Researcher: The target is a nucleotidyltransferase from Actinomycetota, possibly a single domain of it, and the binder is an antibody Fv.

Target sequence: MADIERVYRQIAQIAEKEGAQRVILFGSRARGTNLPKSDIDIAVEGCPHPEAFEDAVQNDLWSLLMVDVVNLDETVSPALRAEIERDGRVLYEKAR

Starting antibody: VH: QVQLQQSGPELEKPGASVKISCKASGYTFTDYYMNWVKQSHGKSLEWIGLIDPDNGRKSYNQKFRGKATLTVDKSSSTAYMDLLSLTSEDSAVYFCARASYDDQKHFYWGSGTPVTVSS VL: DIELTQSPAIMSASPGEKVTMTCSASSSLFYLHWYQQKSGTSPKRWIYDTSKLISGVPGRFSGSGSGNSYSLTISSVEAEDDATYYCQQNNFRPLTFGSGTKVEIK

Co-folded model of the target and the binder:
Amino acid sequence: MADIERVYRQIAQIAEKEGAQRVILFGSRARGTNLPKSDIDIAVEGCPHPEAFEDAVQNDLWSLLMVDVVNLDETVSPALRAEIERDGRVLYEKAR
Amino acid sequence: QVQLQQSGPELEKPGASVKISCKASGYTFTDYYMNWVKQSHGKSLEWIGLIDPDNGRKSYNQKFRGKATLTVDKSSSTAYMDLLSLTSEDSAVYFCARASYDDQKHFYWGSGTPVTVSS
Amino acid sequence: DIELTQSPAIMSASPGEKVTMTCSASSSLFYLHWYQQKSGTSPKRWIYDTSKLISGVPGRFSGSGSGNSYSLTISSVEAEDDATYYCQQNNFRPLTFGSGTKVEIK
């Protein structure tokens, strides 16, 4: 398992713990055009406490990469929403 | 071959500071995180923190915030750890350790630096 | 912090005996690593990703487990296995280690 895939699994565990409905990877990593040190861009949906989720992914992962979190429950530009829909890879989706 | 050569043993008095070095060779220094680990006599291993030598980003175990400071010198491929305000509880062997870039298979340890704080 | 509890702290075995040690995690993990440390030396990664042996580790070693419970087994101990074995997790920061199981070969 590649090191970045372990980080994605850790993000999914945080999402489950924080009660999020869905977490989507987007940006260069989702497209496969990233550099090794590129940021991790994720979108979160249905998270009861999005600040707690963001704090956890910034501080608890086994990685020093920057994590940029977009909260889909807030206003998100149409262009950004289209990018997430076009390129997105689901990292976590709550069962049922 | 990967080598992590650490500075020699330190003997210090309470209240002093010490700087431990870890010189890396046999790989591209900036491609891998450098970890620091404390091993007290009769106790298990404690993770102190890690640093990305490429950009200086770092993370500390909360237990060691204010005690340890991690830095790097890219030009000499050397990682450093400063220990501040030494007490007898800081007496231990300190290791640097490099994690594998591409998997969890390889984790290379330095030779260890004993630090003794006389009371 | 994820606490790793190893058992037993110390065990004795004669050459040829089977030994098993355990590591319990305070939170569920996806994978766990094991280190071997001989007196006066640096630790060496011995088993990674729960059950995978580092190259050069004898086949008598095995690892197993999931979630909160993991084990290391030596099917038939040899004198060179005299060491302390530590479990370790890096699923989340801070990285944590178990307190170790010291194996003494008679």
């Amino acid at each position: 398992m590649a090191d970045i895939e372990r980080v994605y699994r850790q993000i999914a565990q945080i999402a489950e713990k924080e009660g999020a409905q869905r977490v989507i990877l987007f940006g260069s990593r989702a497209r496969g055009t990233n550099l090794p040190k590129s940021d991790i861009d994720i979108a979160v949906e249905g998270c009861p406490h999005p600040e707690a989720f963001e704090d956890a992914v910034q501080n608890d992962l086994w990685s020093l990469l920057m994590v940029d979190v977009v909260n889909l429950d807030e206003t998100v530009s149409p262009a950004l929403r289209a990018e997430i829909e076009r390129d997105g890879r689901v990292l976590y989706e709550k069962a049922r | 071959q990967v080598q992590l050569q650490q500075s020699g043993p330190e003997l210090e008095k309470p209240g002093a500071s010490v700087k431990i070095s870890c010189k890396a060779s046999g790989y591209t220094f900036t491609d891998y995180y450098m970890n620091w680990v404390k091993q007290s006599h009769g106790k298990s291993l404690e993770w102190i923190g890690l640093i990305d030598p490429d950009n200086g980003r770092k993370s500390y175990n909360q237990k060691f915030r204010g005690k340890a400071t991690l830095t790097v010198d890219k030009s000499s491929s050397t990682a450093y750890m400063d220990l501040l305000s030494l007490t007898s509880e800081d007496s231990a062997v300190y290791f640097c350790a490099r994690a594998s870039y591409d998997d969890q298979k390889h984790f290379y340890w330095g030779s260890g630096t004993p630090v003794t704080v006389s009371s | 912090d994820i606490e790793l509890t190893q058992s037993p702290a110390i065990m004795s075995a004669s050459p040829g005996e089977k030994v098993t040690m355990t590591c319990s995690a305070s939170s569920s993990l996806f994978y766990l690593h094991w280190y071997q440390q001989k007196s006066g030396t640096s630790p060496k990664r011995w088993i990674y990703d729960t059950s995978k042996l580092i190259s050069g580790v004898p086949g008598r070693f095995s690892g197993s487990g999931s979630g909160n419970s993991y084990s290391l087994t030596i099917s038939s101990v040899e004198a060179e296995d005299d060491a302390t074995y530590y479990c370790q997790q890096n699923n989340f920061r801070p990285l944590t280690f178990g307190s170790g199981t010291k194996v003494e070969i008679k």

Where does the antibody sit?

Modeller: It covers a target helix bearing Arg6, Arg9, Gln10 and Gln13, and a loop running from Asp60 to Met66 that presents the hydrophobic Trp62 and Leu64. Numbering is sequential along each chain, not an antibody scheme. All structures and binding effects here are computed, with no experimental measurement behind them. Each trial modifies the template, meaning the best design so far.

Researcher: What happens with heavy-chain D103E and light-chain N91S?

Modeller: Predicted binding is reduced. In the template, heavy-chain Asp103 grazes target Asp3, and light-chain Asn91 hydrogen-bonds through its backbone to target Gln10. The variant cannot be placed reliably on the target, so its contacts offer no explanation, and the starting design stays.

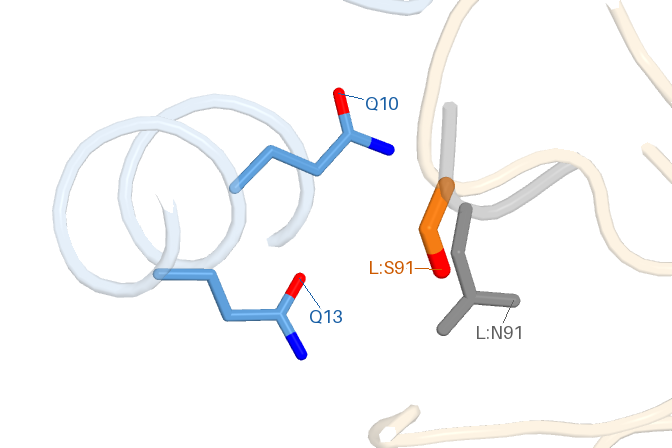
Light-chain N91S near target Gln10 and Gln13, with the old side chain gray, the new one orange and target residues blue. In every panel, a dashed line is a polar contact in that particular model; some don't hold up in repeat predictions, and the text doesn't count them.

Researcher: And light-chain F92I alone?

Modeller: It is predicted to be deleterious and is dropped. Light-chain Phe92 lies against target Gln10, Gln13, Ile14 and Asp60, bridging helix and loop. A smaller, branched isoleucine may not span that gap as a flat ring does, though there is no dependable model of the variant complex to confirm this.

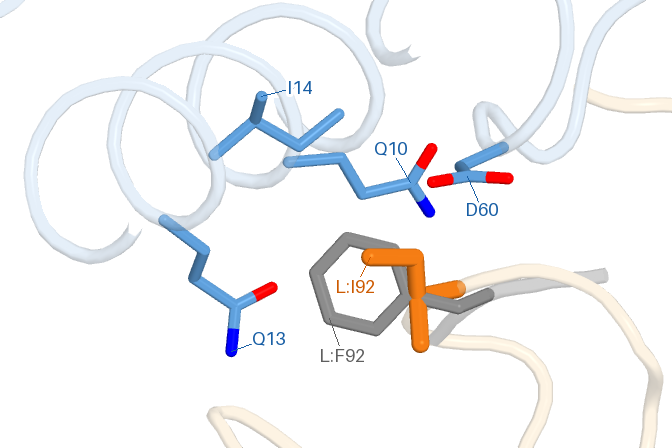
Light-chain F92I with target Gln10, Gln13, Ile14 and Asp60.

Researcher: How does heavy-chain Q104E fare?

Modeller: The modelled interaction gets stronger, and this becomes the template. The glutamine rests against target Arg6, whereas the glutamate only brushes Arg6 and Trp62. Direct contacts therefore don't account for the gain, but a negative charge near the arginine plausibly helps, since electrostatic attraction works at a distance.

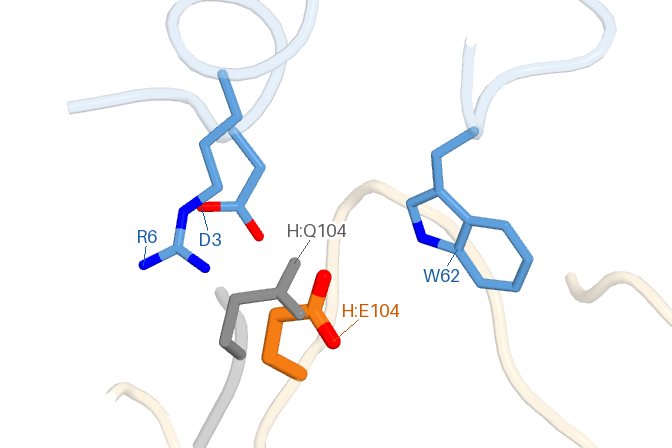
Heavy-chain Q104E with target Asp3, Arg6 and Trp62.

Researcher: What about heavy-chain S100N with light-chain F30L?

Modeller: Predicted binding is improved, and both are kept. Heavy-chain Ser100 hardly reaches target Trp62, while Asn100 makes a backbone hydrogen bond to it. Light-chain Leu30 retains the phenylalanine's packing against target Arg9 and Gln13 but gives up Gln10. Nearby, heavy-chain Glu104 gains a salt bridge to target Arg6 and light-chain Asn91 a hydrogen bond to target Gln13, while light-chain Arg93 stops packing against target Asp60. The new polar bonds may explain the gain, but neither replacement can be credited alone.

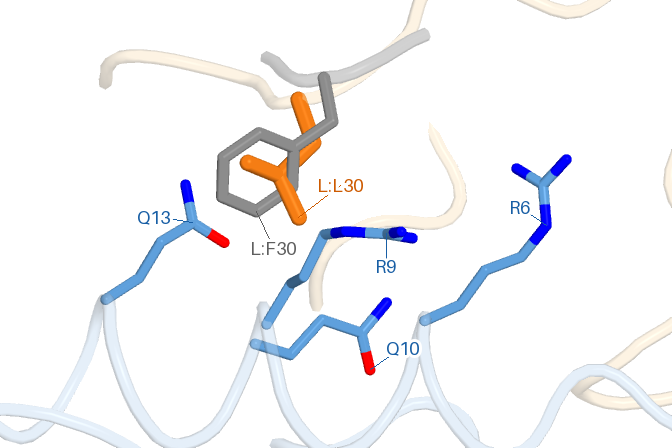
Light-chain F30L with target Arg6, Arg9, Gln10 and Gln13.

Researcher: What comes of heavy-chain Y33F with light-chain L95V?

Modeller: The pair scores far below the template and is discarded. Heavy-chain Tyr33 contacts target Ser63 and Leu64 and hydrogen-bonds to the Leu64 backbone. Phenylalanine, lacking the hydroxyl, keeps only the Leu64 packing. Light-chain Val95 still meets target Trp62, as the leucine does, but light-chain Asn91 loses its bond to target Gln13. The missing hydroxyl is a likely cause, though the shorter valine could contribute.

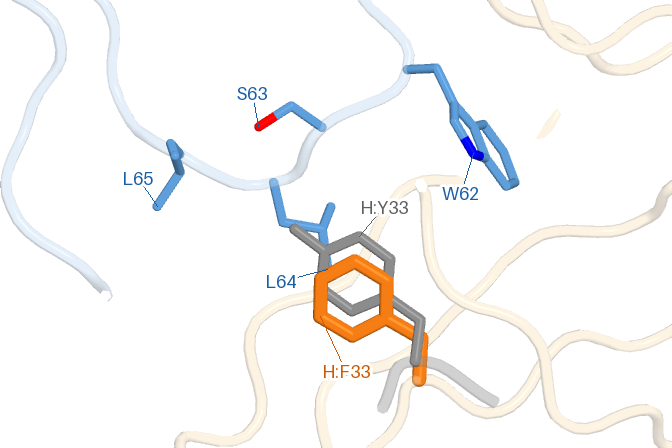
Heavy-chain Y33F with target Trp62, Ser63, Leu64 and Leu65.

Researcher: And heavy-chain A99E with light-chain L29I?

Modeller: This combination is predicted to be beneficial and carries forward. Heavy-chain Ala99 scarcely meets target Trp62, but the longer glutamate lies against it and forms a hydrogen bond, presumably with the indole NH. Light-chain position 29 only skims target Gln13 either way. Heavy-chain Tyr101 loses packing against target Ile4, Val7 and Ser63, while light-chain Arg93 regains it against target Asp60. The glutamate looks the likelier contributor, although this trial doesn't isolate it.

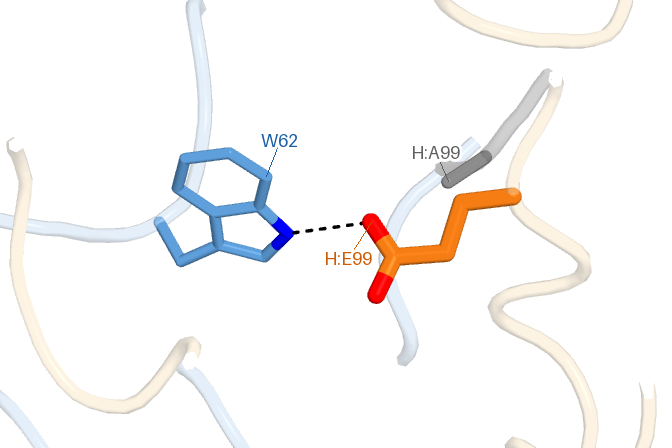
Heavy-chain A99E beside target Trp62.

Researcher: What does light-chain I29P do?

Modeller: The modelled interaction gets weaker, so isoleucine stays. Its marginal contact with target Gln13 disappears, although light-chain Asn91 gains packing and hydrogen bonding with target Gln10. Those contacts don't explain the loss; proline's constrained backbone may distort the antibody loop.

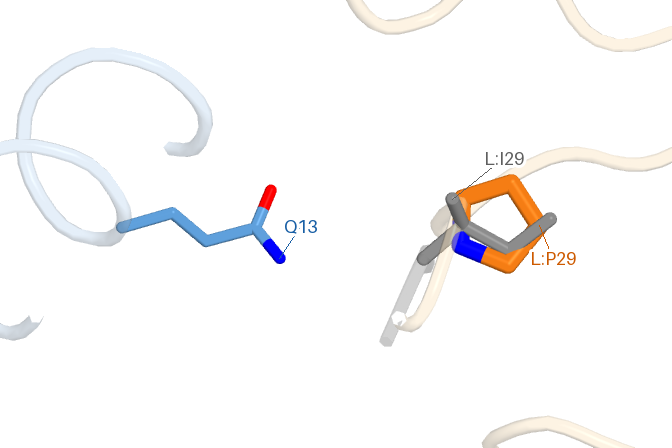
Light-chain I29P near target Gln13.

Researcher: How about heavy-chain I51P with light-chain N90L?

Modeller: Predicted binding is sharply reduced, and neither is kept. In the template, heavy-chain Ile51 grazes target Leu64, and light-chain Asn90 sits against target Trp62. The variant has no trustworthy bound arrangement. Proline could disrupt the antibody's backbone hydrogen bonding, or leucine could fit poorly beside the tryptophan, but both are conjecture.

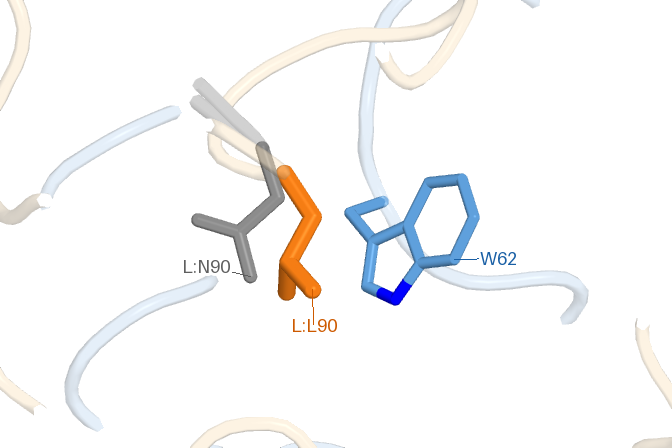
Light-chain N90L beside target Trp62.

Researcher: What follows from heavy-chain L50M/Y101N with light-chain R93K?

Modeller: That design scores above the template and replaces it. Heavy-chain Met50 keeps leucine's contacts with target Trp62 and Leu64 and adds Ser63. Heavy-chain Asn101 gives up the tyrosine's contact with target Met1. Light-chain Arg93 hydrogen-bonds to the target backbone at Gln58, Asn59 and Leu61; Lys93 instead bonds to the Ser63 backbone and lies along Asp60, Leu61 and Trp62, preserving the main-chain bond to Asp60. Flexible methionine and lysine may follow this loop more closely, but their effects aren't separated.

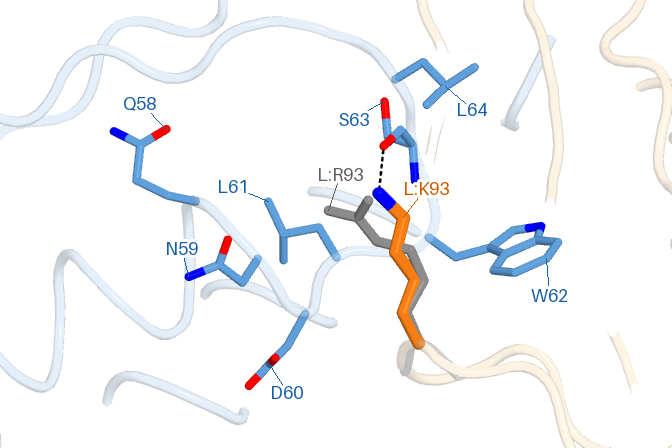
Light-chain R93K with the target stretch from Gln58 to Leu64.

Researcher: And heavy-chain S59F with light-chain L30R?

Modeller: They are predicted to be strongly deleterious, so the template stands. Light-chain Leu30 packs against target Arg9 and Gln13, whereas arginine loses that packing and puts a positive charge near Arg9, suggesting repulsion. Heavy-chain Phe59 trades serine's faint contact with target Leu64 for packing against Asn59, and heavy-chain Met50 loses target Ser63, so the added bulk may also matter.

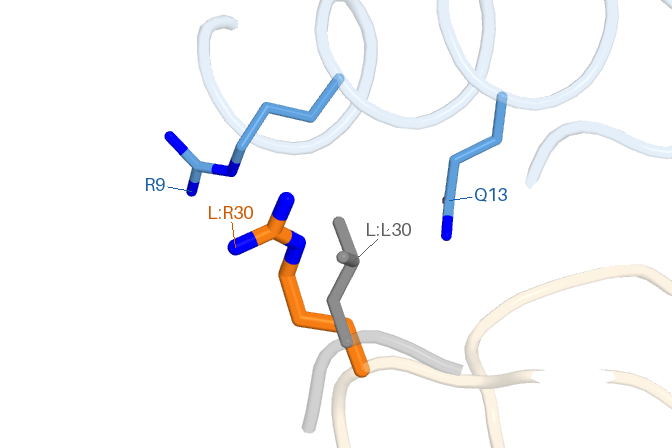
Light-chain L30R with target Arg9 and Gln13.

Researcher: What is the effect of heavy-chain D102H?

Modeller: It is predicted to be neutral and isn't adopted. The aspartate has no persistent target contact, and histidine merely brushes target Met1, consistent with a peripheral position. Heavy-chain Lys105 also leaves target Arg6, shedding both packing and a like-charge approach, which may offset each other.

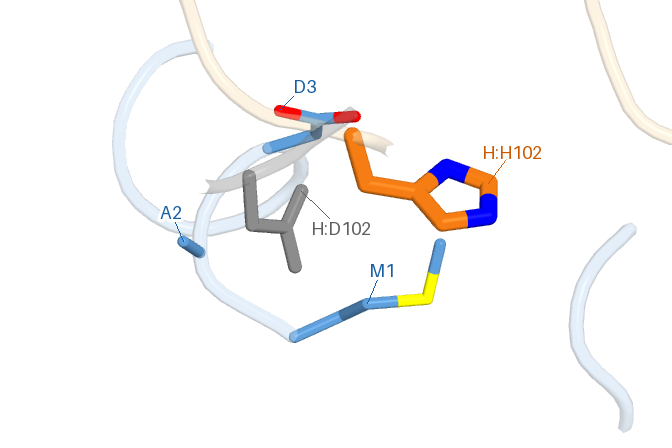
Heavy-chain D102H with target Met1, Ala2 and Asp3.

Researcher: How do heavy-chain M50L/K105E and light-chain N91Q perform?

Modeller: The modelled interaction gets much weaker, and all are rejected. Heavy-chain Leu50 loses methionine's contact with target Ser63. Glutamate at heavy-chain 105 removes the like charge beside target Arg6, but also the packing, and forms no salt bridge. Light-chain Gln91 keeps the backbone bond to target Gln10 but loses the bond to Gln13, perhaps because its amide sits farther out. Any of these losses could contribute.

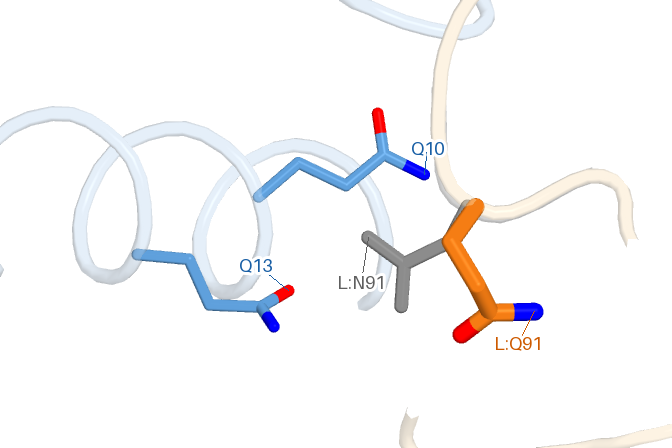
Light-chain N91Q with target Gln10 and Gln13.

Researcher: What about heavy-chain K58R with light-chain Y31E?

Modeller: Predicted binding is essentially unchanged, and the template is retained. Heavy-chain position 58 only skims target Leu64 with either residue. Light-chain Tyr31 rests against target Arg6, which glutamate hardly reaches, and heavy-chain Lys105 again leaves that arginine. A more favorable charge balance may compensate for the lost packing.

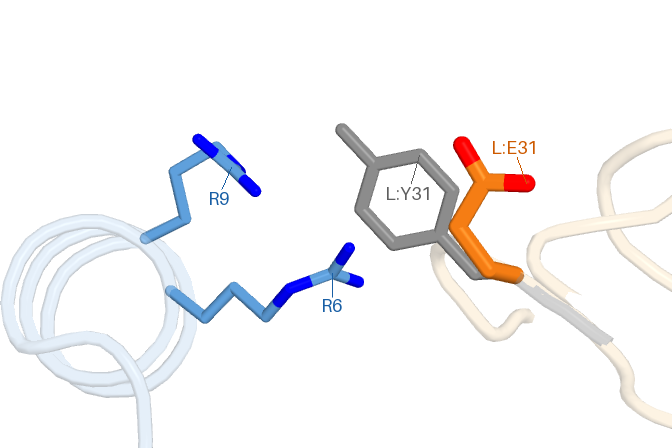
Light-chain Y31E with target Arg6 and Arg9.

Researcher: And heavy-chain E99A with light-chain N91H?

Modeller: This variant scores far below the template and is set aside. Heavy-chain Ala99 still touches target Trp62 but loses glutamate's hydrogen bond, and heavy-chain Trp47 and Lys105 lose contact with target Trp62 and Arg6, respectively. Light-chain His91 preserves asparagine's bonds to target Gln10 and Gln13 and adds packing against Gln10, while light-chain Ser28 gains a backbone bond to target Gln13. That points toward a looser hold on the target tryptophan, without clearing the histidine.

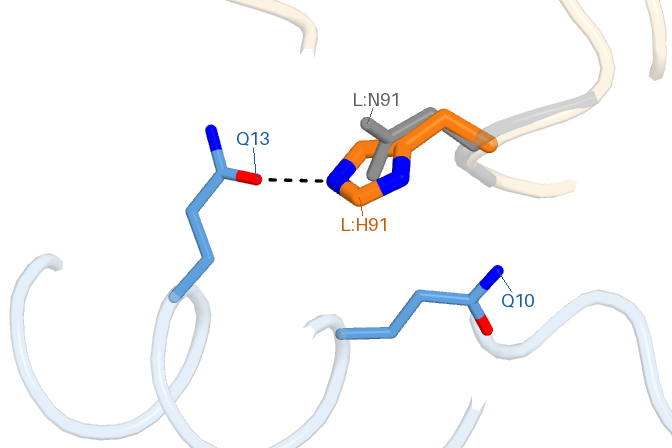
Light-chain N91H with target Gln10 and Gln13.

Researcher: What happens with heavy-chain D31G/Y32L/Y33F?

Modeller: Predicted binding is reduced, so none carries forward. Heavy-chain Asp31 and Tyr32 only graze target Met1; glycine still does, and leucine makes no lasting contact. Heavy-chain Phe33 again loses target Ser63 and the bond to the Leu64 backbone. Heavy-chain Met50 and Glu99 also lose packing against target Ser63 and Trp62, respectively. The tyrosine hydroxyl is again implicated, though not tested alone.

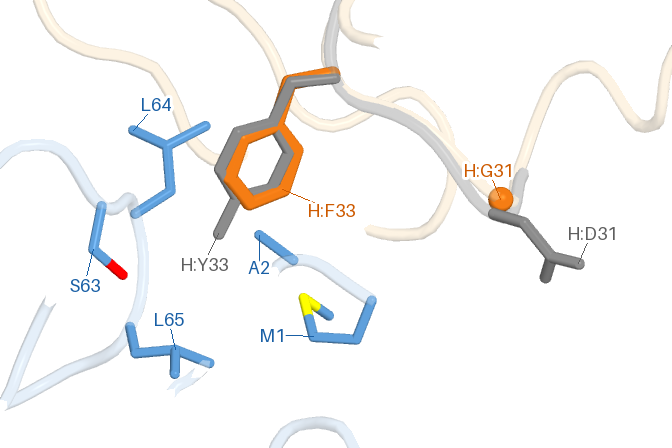
Heavy-chain Y33F and D31G with target Met1, Ala2, Ser63, Leu64 and Leu65.

Researcher: How does heavy-chain S59P with light-chain S28R/L30F fare?

Modeller: The modelled interaction gets far weaker, and the template stays. Light-chain Arg28 turns serine's faint contact with target Gln13 into a backbone hydrogen bond and adds a salt bridge to Glu16. Light-chain Phe30 meets target Arg9 and Gln13, as leucine does. Heavy-chain Pro59 presses against target Leu64, which serine only brushes. However, heavy-chain Tyr33 loses its bond to that leucine's backbone, and both it and heavy-chain Met50 lose target Ser63. Disruption at the target loop seems to outweigh the additions.

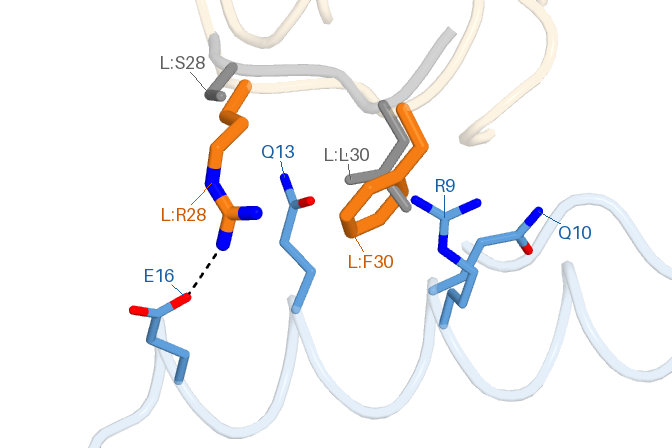
Light-chain L30F and S28R with target Arg9, Gln10, Gln13 and Glu16.

Researcher: Which design is best overall?

Modeller: The one carrying heavy-chain L50M/A99E/S100N/Y101N/Q104E and light-chain L29I/F30L/R93K. Its predicted binding is greatly improved over the start, and its interface is modelled with confidence.

Final antibody: VH: QVQLQQSGPELEKPGASVKISCKASGYTFTDYYMNWVKQSHGKSLEWIGMIDPDNGRKSYNQKFRGKATLTVDKSSSTAYMDLLSLTSEDSAVYFCARENNDDEKHFYWGSGTPVTVSS VL: DIELTQSPAIMSASPGEKVTMTCSASSSILYLHWYQQKSGTSPKRWIYDTSKLISGVPGRFSGSGSGNSYSLTISSVEAEDDATYYCQQNNFKPLTFGSGTKVEIK

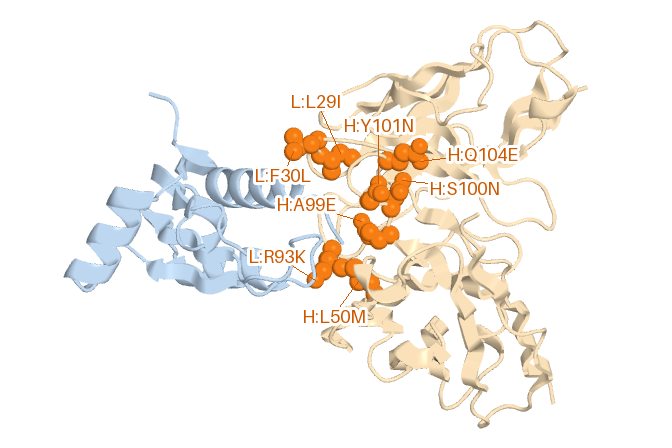
The whole final complex, with the target pale blue, the binder pale orange and side chains that differ from the start as orange spheres.

Researcher: So what does this target want from a binder?

Modeller: The predictions favor enclosing target Trp62 while hydrogen-bonding to the backbone around it, although most of the evidence comes from combined replacements. Heavy-chain Trp47 and Met50 and light-chain Asn90 and Leu95 surround the ring, and heavy-chain Glu99 supplies a hydrogen-bond acceptor. The target loop's backbone suits donors such as heavy-chain Tyr33 and Arg57 and light-chain Lys93.

Along the target helix, the favored light-chain residues are an aromatic at 92, a short amide at 91 and an uncharged, aliphatic side chain at 30. Acidic groups meet the target's basic ones, with light-chain Asp49 at target Arg6 and heavy-chain Asp52 and Asp54 at target Lys37, though no trial varies these aspartates.

The predictions argue against a positive charge facing target Arg9, prolines at the positions tried, and extra peripheral contacts that come at the expense of the hydrogen bonds to target Trp62 and Leu64.